The starting design is a 79-residue helical minibinder, set against an HTH ArsR-type domain-containing protein from a Thermoprotei archaeon.

Target: MEMLEWSLLTRPCFWKIIRVLVRENEVNISHLLHATGLNYTVLRKCLRDMENAGIVKVYRIARLRVVVLNWRHYTIPALYDLVKAIDGRLKVSESGSEGEEGSLFRQV

Starting design: DREVLTFIIEFVEPFQRQFRRQQPRPYRRAERLFRELLEALERLRDDPGLSPAERRALGRRAERLFNQIKAEIARLAAQ

Predicted complex (target, then binder):
Amino acid sequence: MEMLEWSLLTRPCFWKIIRVLVRENEVNISHLLHATGLNYTVLRKCLRDMENAGIVKVYRIARLRVVVLNWRHYTIPALYDLVKAIDGRLKVSESGSEGEEGSLFRQV
Amino acid sequence: DREVLTFIIEFVEPFQRQFRRQQPRPYRRAERLFRELLEALERLRDDPGLSPAERRALGRRAERLFNQIKAEIARLAAQ
């Protein structure tokens, strides 16, 4: 049973990593450090816990460690949609005239 | 952290609204559990008067409610 644990949801590192992965899909550890602003110890620990929960996968490709979302985990679609909505809402709020809402309501 | 609490609240809110809309009696308990979780989280985020002991108690309550929600969703899926 790969259940999303309360202890992950309450950590800022979890949400910072999720936001980068939703935005960029596949990143190495070095990029993730820069994009999240986490220190290495915090990042490594958080990723290990996320991998153990089945939220992410970590691969080695040559000397690089690459992190992706694990789309087989049932919560990933919900987390993805949440992050997209929050990040999109911030951009829509800033511009105020983004046409996405009109398109959506026209039923595609 | 206030930002983290906002993310959790916004993650949970759509589920609470969904169960509220589906108001046959089988979904009433799930809706209440989500609502109580949201209330605890909103107090944690927004109430500056909470003592450290009160914050810990609300945090434990939120955790218990989340686990009860997971169990209730599993029970409903088995029907």

The binder's first helix lays Val4, Phe7, Ile8 and Phe11 across a mostly hydrophobic surface, while its Glu3 and Glu10 form salt bridges with the target's Arg19 and Arg89. The second and third helices gather around the target's Trp6. Every structure and binding effect here is a computer prediction, with nothing measured. Each step mutates the template, the best binder so far, and is judged against it.

Problem: The binder's Phe11 packs against the target's Leu4, Leu79 and Leu82. After F11Q, is binding predicted to be more or less avid?

Solution: Less avid, it seems. The variant finds no reliable pose, probably because a polar amide is a poor substitute for a ring among leucines.

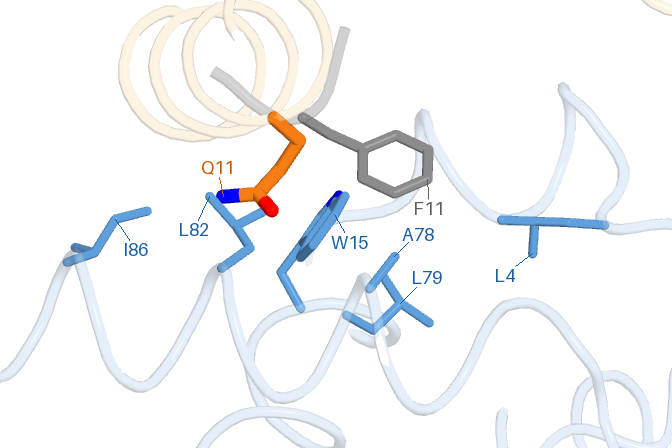
F11Q, overlaid on the template's pose near Leu4, Leu79 and Leu82, with the old side chain gray, the new one orange and target residues blue. The close-ups each come from a single predicted structure, whose polar contacts are dashed; some don't hold up in repeat predictions, and the text doesn't count them.

Problem: On the third helix, Glu63 and Phe66 both touch the target's Trp6, and Phe66 also reaches its Leu9. Is the predicted effect of E63L+F66L on affinity positive, negative or null?

Solution: Negative. The binder's placement becomes uncertain. Losing a ring beside Trp6 may matter, though either mutation could be responsible.

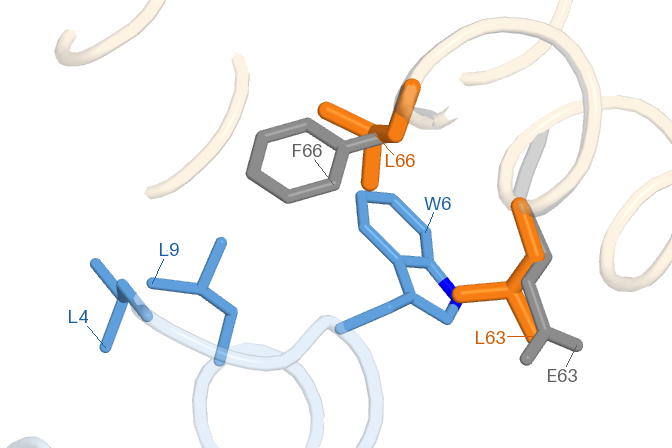
E63L+F66L, overlaid on the template's pose beside the target's Leu4, Trp6 and Leu9.

Problem: Pro14, in the first helix, makes no lasting contact with the target. Is the interaction likely to be reinforced by P14F?

Solution: Yes, likely reinforced, and this becomes the template. Phe14 meets the target's Ala78, while the binder's Glu10 and Phe15 pick up the target's Ile86 and Met3, respectively. The ring adds hydrophobic surface, and removing a proline may also steady the helix.

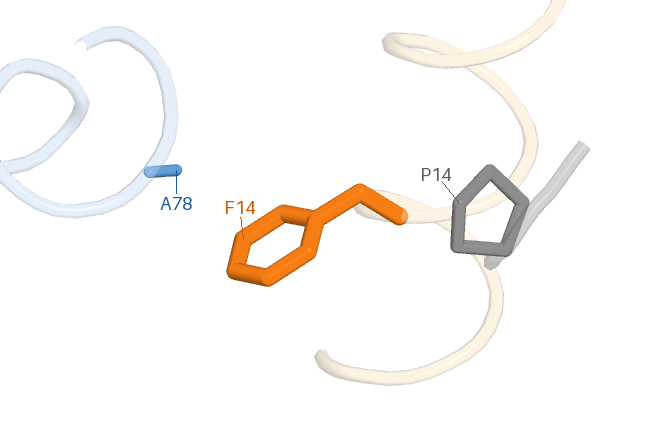
P14F beside the target's Ala78.

Problem: Phe7 rests on the target's Trp15, Arg19, Val83 and Ile86. Lys70 touches the target's Met3 and forms a salt bridge with its Glu5. Should F7D+K70P make binding more or less avid?

Solution: Less avid, by prediction. The binder shifts. Asp7 keeps Trp15 and takes over the Arg19 salt bridge from Glu3, while Pro70 touches the target's Met3 and Tyr74 but loses Glu5. Proline may strain the third helix, though this pair cannot settle the blame.

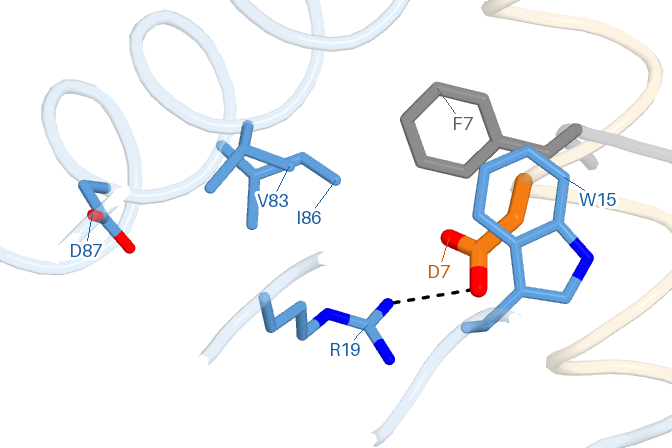
F7D near the target's Trp15, Arg19, Val83 and Ile86.

Problem: Lys70 still contacts the target's Met3 and Glu5. What is the expected effect on affinity of K70V alone?

Solution: Negative. Val70 keeps Met3 but cannot form the salt bridge, and the binder slides, its Phe15 trading the target's Met3 for Thr75. The charge pair may help hold this template in position.

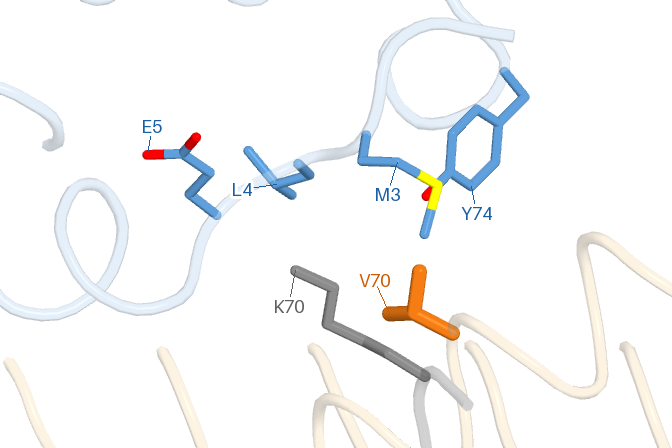
K70V near the target's Met3, Glu5 and Tyr74.

Problem: Phe7 covers the target's Trp15, Arg19, Val83 and Ile86, and Phe66 lies against its Trp6 and Leu9. Is F7D+F66W likely to reinforce the interaction?

Solution: Yes, likely by a wide margin, and both mutations enter the template. Asp7 pairs with Arg19, again displacing Glu3. Trp66 keeps the old packing and adds a hydrogen bond to the backbone of the target's Leu4, using an indole NH that phenylalanine lacks. The binder's Ile8 and Phe11 also reach Trp15. Either mutation, or both, could supply the gain.

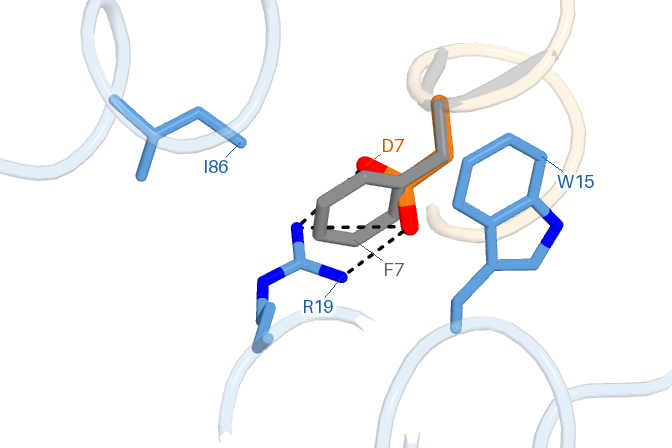
F7D, with the old binder overlaid on the new pose, near the target's Trp15, Arg19 and Ile86.

Problem: Asp7 now touches the target's Trp15 and pairs with its Arg19, while Lys70 holds its Met3 and Glu5. After D7Y+K70F, is modelled binding more or less avid?

Solution: Far less avid. Tyr7 spreads over the target's Trp15, Arg19, Ile86 and Leu90, hydrogen bonding to Arg19 and Asp87, and Phe70 keeps only Met3. Both positions lose their salt bridges, although the binder's Glu3 recovers Arg19. Its Ile8 and Phe11 also shed contacts, so added bulk may come at the neighbors' expense.

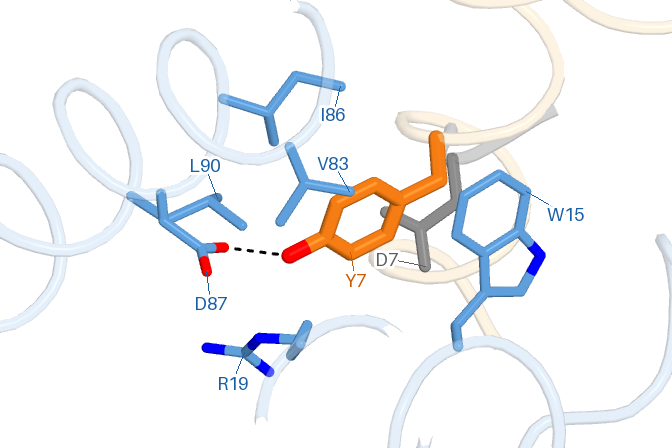
D7Y among the target's Trp15, Arg19, Ile86, Asp87 and Leu90.

Problem: Phe14 has settled across the target's Ala78, Asp81, Leu82 and Ala85. Is the computed effect of F14E on affinity positive, negative or null?

Solution: Strongly negative. Glu14 packs only against Ala78 and brings its negative charge close to Asp81. Lost hydrophobic cover and repulsion probably both contribute.

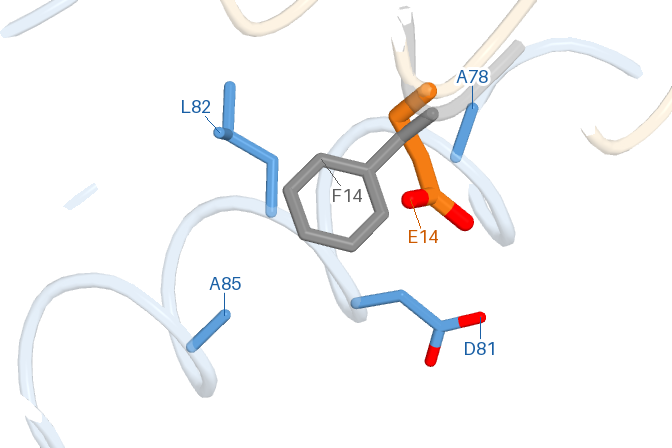
F14E facing the target's Ala78, Asp81, Leu82 and Ala85.

Problem: Phe11 sits among the target's Leu9, Trp15, Thr75, Ala78 and Leu79. Gln18 touches the target's Pro77 and hydrogen bonds to its Ala78 backbone. Is F11Y+Q18Y likely to reinforce the interaction?

Solution: No, it is likely undermined, and badly. Tyr11 gains a hydrogen bond to Thr75, but the pose shifts and Tyr18 finds no stable partner. The hydroxyl may fit poorly at position 11, or the glutamine's backbone bond may be missed.

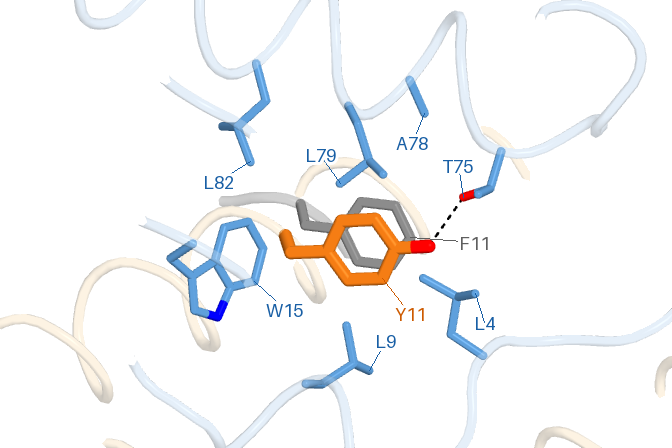
F11Y among the target's Leu9, Trp15, Thr75, Leu79 and Leu82.

Problem: Phe14 covers the target's Ala78, Asp81, Leu82 and Ala85. Trp66 packs against the target's Trp6 and Leu9 and bonds to its Leu4 backbone. Should F14A+W66F make binding more or less avid?

Solution: Much less avid, the prediction says. Ala14 only grazes Ala78, and Phe66 keeps the packing without the hydrogen bond. Both losses plausibly count.

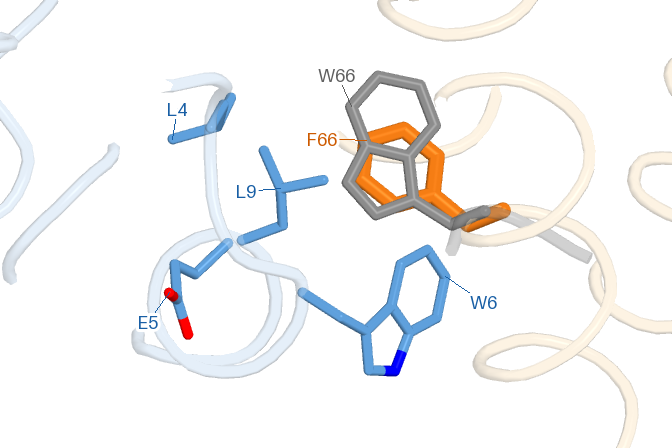
W66F beside the target's Leu4, Trp6 and Leu9.

Problem: Phe15 leans on the target's Tyr74 and Ala78, and Leu41, on the second helix, touches its Trp6. What is the predicted effect of F15Y+L41M on affinity?

Solution: Sharply negative. Met41 keeps Trp6, while Tyr15 leaves Ala78, touches the target's Met3 and bonds to its Leu4 backbone. The binder shifts, and its Val4, Phe11 and Phe14 all lose contacts. The new bond may not repay that rearrangement.

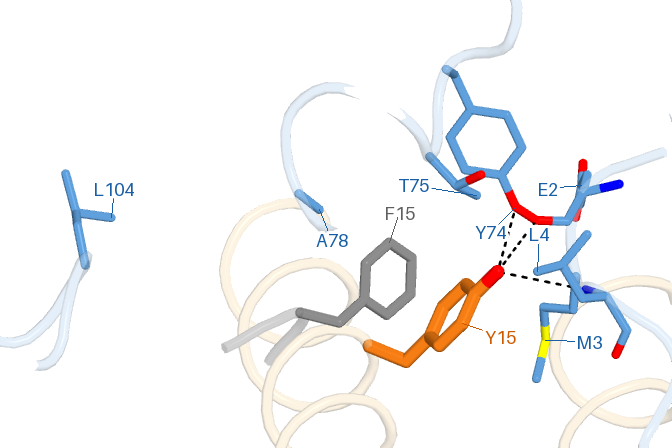
F15Y near the target's Met3, Leu4, Tyr74 and Ala78.

Problem: Val4 touches the target's Thr10 and Pro12, and Ile8 nestles among its Trp6, Leu9, Thr10 and Trp15. Is the interaction likely to be reinforced by V4M+I8A?

Solution: No, likely severely undermined. No dependable pose emerges. Alanine probably leaves a hollow where isoleucine sat, and the longer methionine may add crowding.

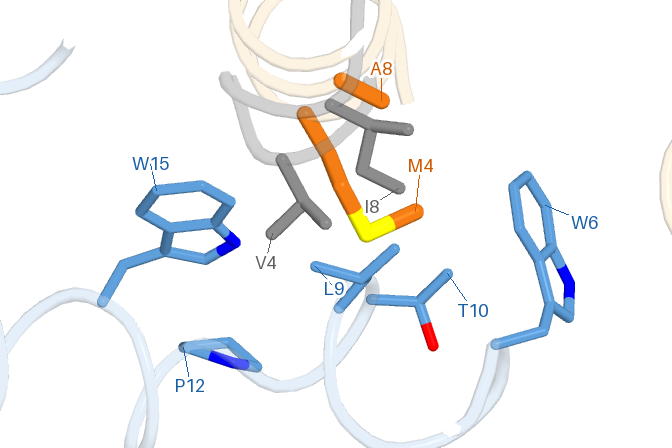
V4M+I8A near the target's Trp6, Leu9, Thr10, Pro12 and Trp15.

Problem: Asn67, on the third helix, just brushes the target's Glu5. After N67H, is binding expected to be more or less avid?

Solution: Far less avid, it seems. His67 makes no consistent contact with the target, and so small a change in contacts does not explain the drop.

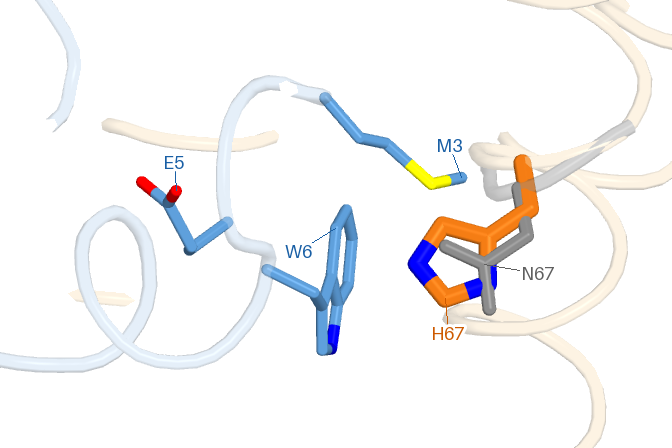
N67H near the target's Met3, Glu5 and Trp6.

Problem: Gln22 has no regular partner on the target, whereas Lys70 contacts the target's Met3 and Glu5. Is the modelled effect of Q22E+K70V on affinity positive, negative or null?

Solution: Positive, and both mutations join the template. Glu22 remains without a partner, and Val70 keeps Met3 while giving up the salt bridge, so the contacts offer no explanation. K70V alone fared worse earlier. The difference could lie in Glu22 or in the Asp7 and Trp66 acquired since.

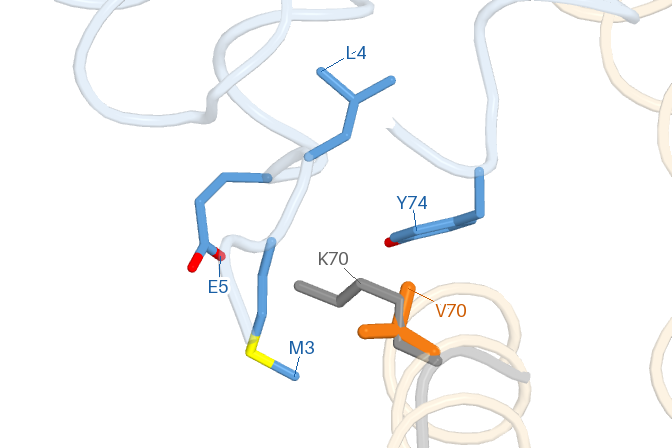
K70V beside the target's Met3, Glu5 and Tyr74.

Problem: Phe15 packs against the target's Tyr74, Thr75 and Ala78, and Leu37, on the second helix, against its Trp6. Is F15L+L37F likely to reinforce the interaction?

Solution: No, likely greatly undermined. Phe37 keeps Trp6, but Leu15 scarcely reaches Ala78, and the binder's Phe14 and Gln18 lose contacts too. The ring at position 15 may support this whole stretch, though L37F could share the blame.

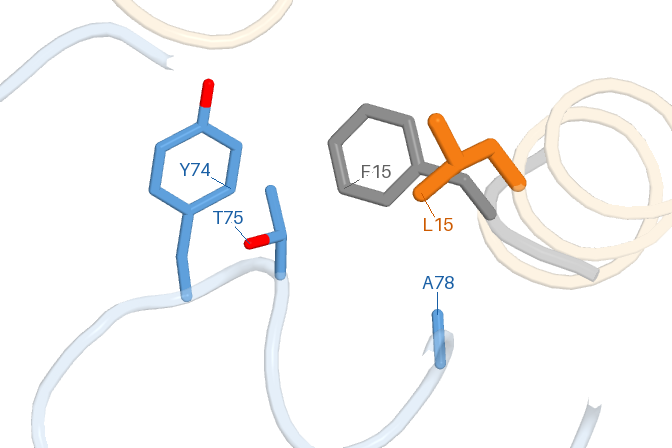
F15L near the target's Tyr74, Thr75 and Ala78.

Problem: Neither Pro24, in the second helix, nor Ala53, in the third, holds a contact with the target. After P24R+A53G, is predicted binding more or less avid?

Solution: Much less avid. The new residues also stay clear, and the binder's Ile73 loses the target's Tyr74. That explains little, but replacing a rigid proline and adding a flexible glycine might loosen the binder's fold.

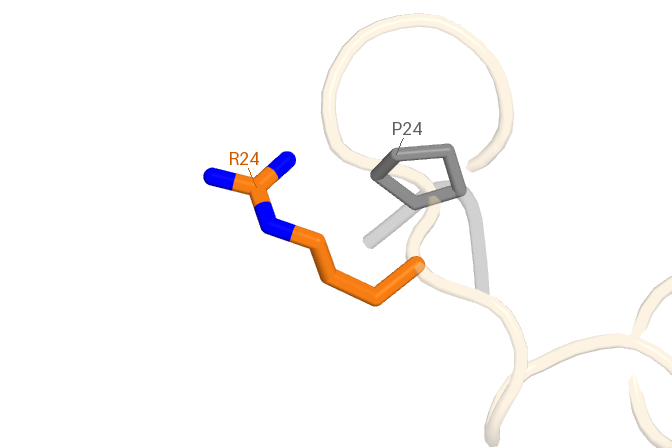
P24R, with no target residue near enough to draw.

Problem: Asp7 contacts the target's Trp15 and Arg19, and Trp66 its Trp6, Leu9 and Leu4 backbone. What is the expected effect of D7L+W66F on affinity?

Solution: Negative. Leu7 retains Trp15 and Phe66 packs against Leu4, Trp6 and Leu9, while the binder's Ile8 slips off Trp15. Both the salt bridge and the backbone hydrogen bond disappear, and hydrophobic contact apparently cannot replace the two together.

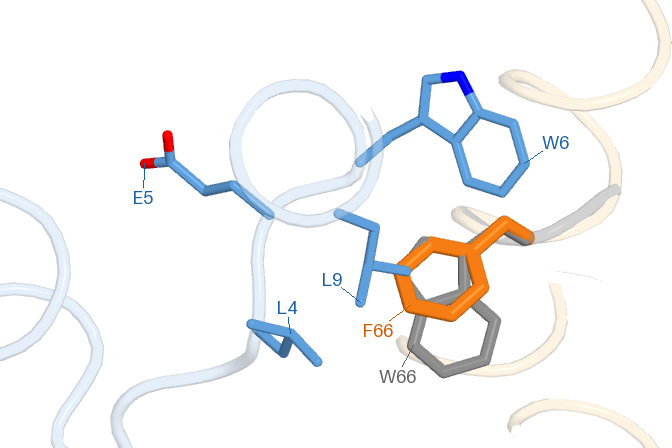
W66F next to the target's Leu4, Trp6 and Leu9.

Problem: Asp7 pairs with the target's Arg19 beside Trp15, and Phe14 spans its Ala78, Asp81, Leu82 and Ala85. Is D7N+F14P likely to reinforce the interaction?

Solution: No, likely heavily undermined. The model cannot place the binder with confidence. Asparagine lacks the charge for a salt bridge and proline removes a well-packed ring, so either could contribute.

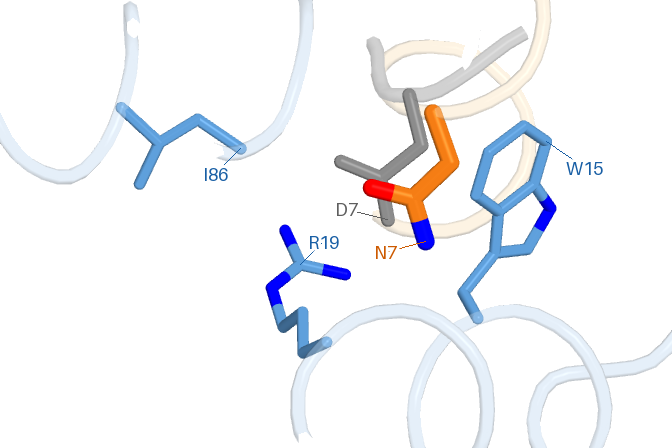
D7N, overlaid on the template's pose near the target's Trp15, Arg19 and Ile86.

Problem: Ile8 fits among the target's Trp6, Leu9, Thr10 and Trp15, and Glu63 touches Trp6. After I8M+E63W, is computed binding more or less avid?

Solution: Far less avid. The binder adopts a different pose, with Met8 on the target's Leu82 and Ala85, and Trp63 on its Ile86. The new side chains may simply not fit around Trp6.

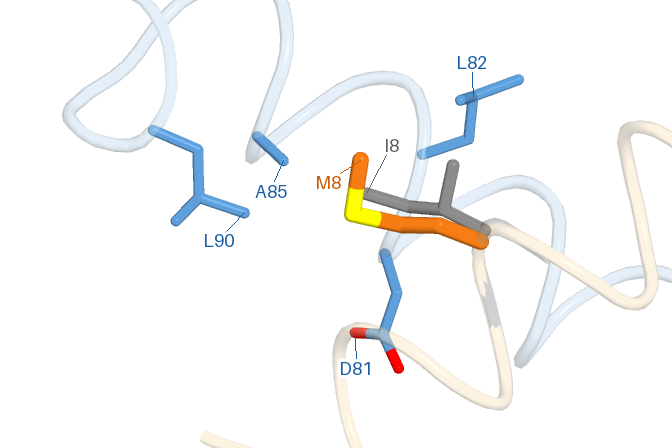
I8M, with the old binder overlaid on the new pose, near the target's Asp81, Leu82, Ala85 and Leu90.

The best design overall carries F7D+P14F+Q22E+F66W+K70V. Its interface is confidently modelled, and it is predicted to bind far better than the starting design.

Final design: DREVLTDIIEFVEFFQRQFRREQPRPYRRAERLFRELLEALERLRDDPGLSPAERRALGRRAERLWNQIVAEIARLAAQ

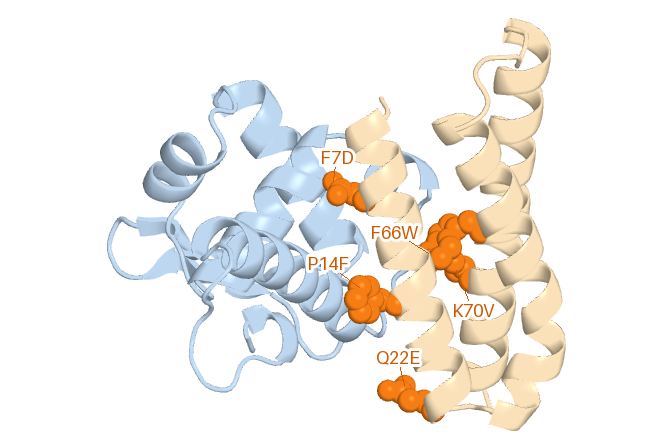
The final complex, with the target pale blue, the binder pale orange and side chains changed from the start as orange spheres.

Against this target, the predictions favor a first helix with a close-fitting hydrophobic face. Val4 and Ile8 supply branched side chains for the target's Thr10 and Pro12 and for the space between its Trp6 and Trp15. Phenylalanines at binder positions 11, 14 and 15 cover Trp15 and the target's surface from Tyr74 to Ala85. Single mutations give the clearest support to the rings at 11 and 14.

Around that face, the favored design has acids at 7 and 10 for the target's Arg19 and Arg89, and a glutamine at 18 for its backbone. Leu37, Leu41, Ala62, Glu63 and Trp66 enclose the target's Trp6, with Trp66 also bonding to the Leu4 backbone. Asp7 and Trp66 arrive together, so they share the credit, and whether position 70 prefers lysine or valine depends on the rest of the binder.

The predictions argue against glutamine at 11 and an acid at 14, beside the target's Asp81. Paired mutations also caution against shrinking positions 8, 14, 15 or 66, and against tyrosines whose new hydrogen bonds come with disturbed packing. Even positions with little or no target contact, such as 24, 53 and 67, cannot be assumed free to change.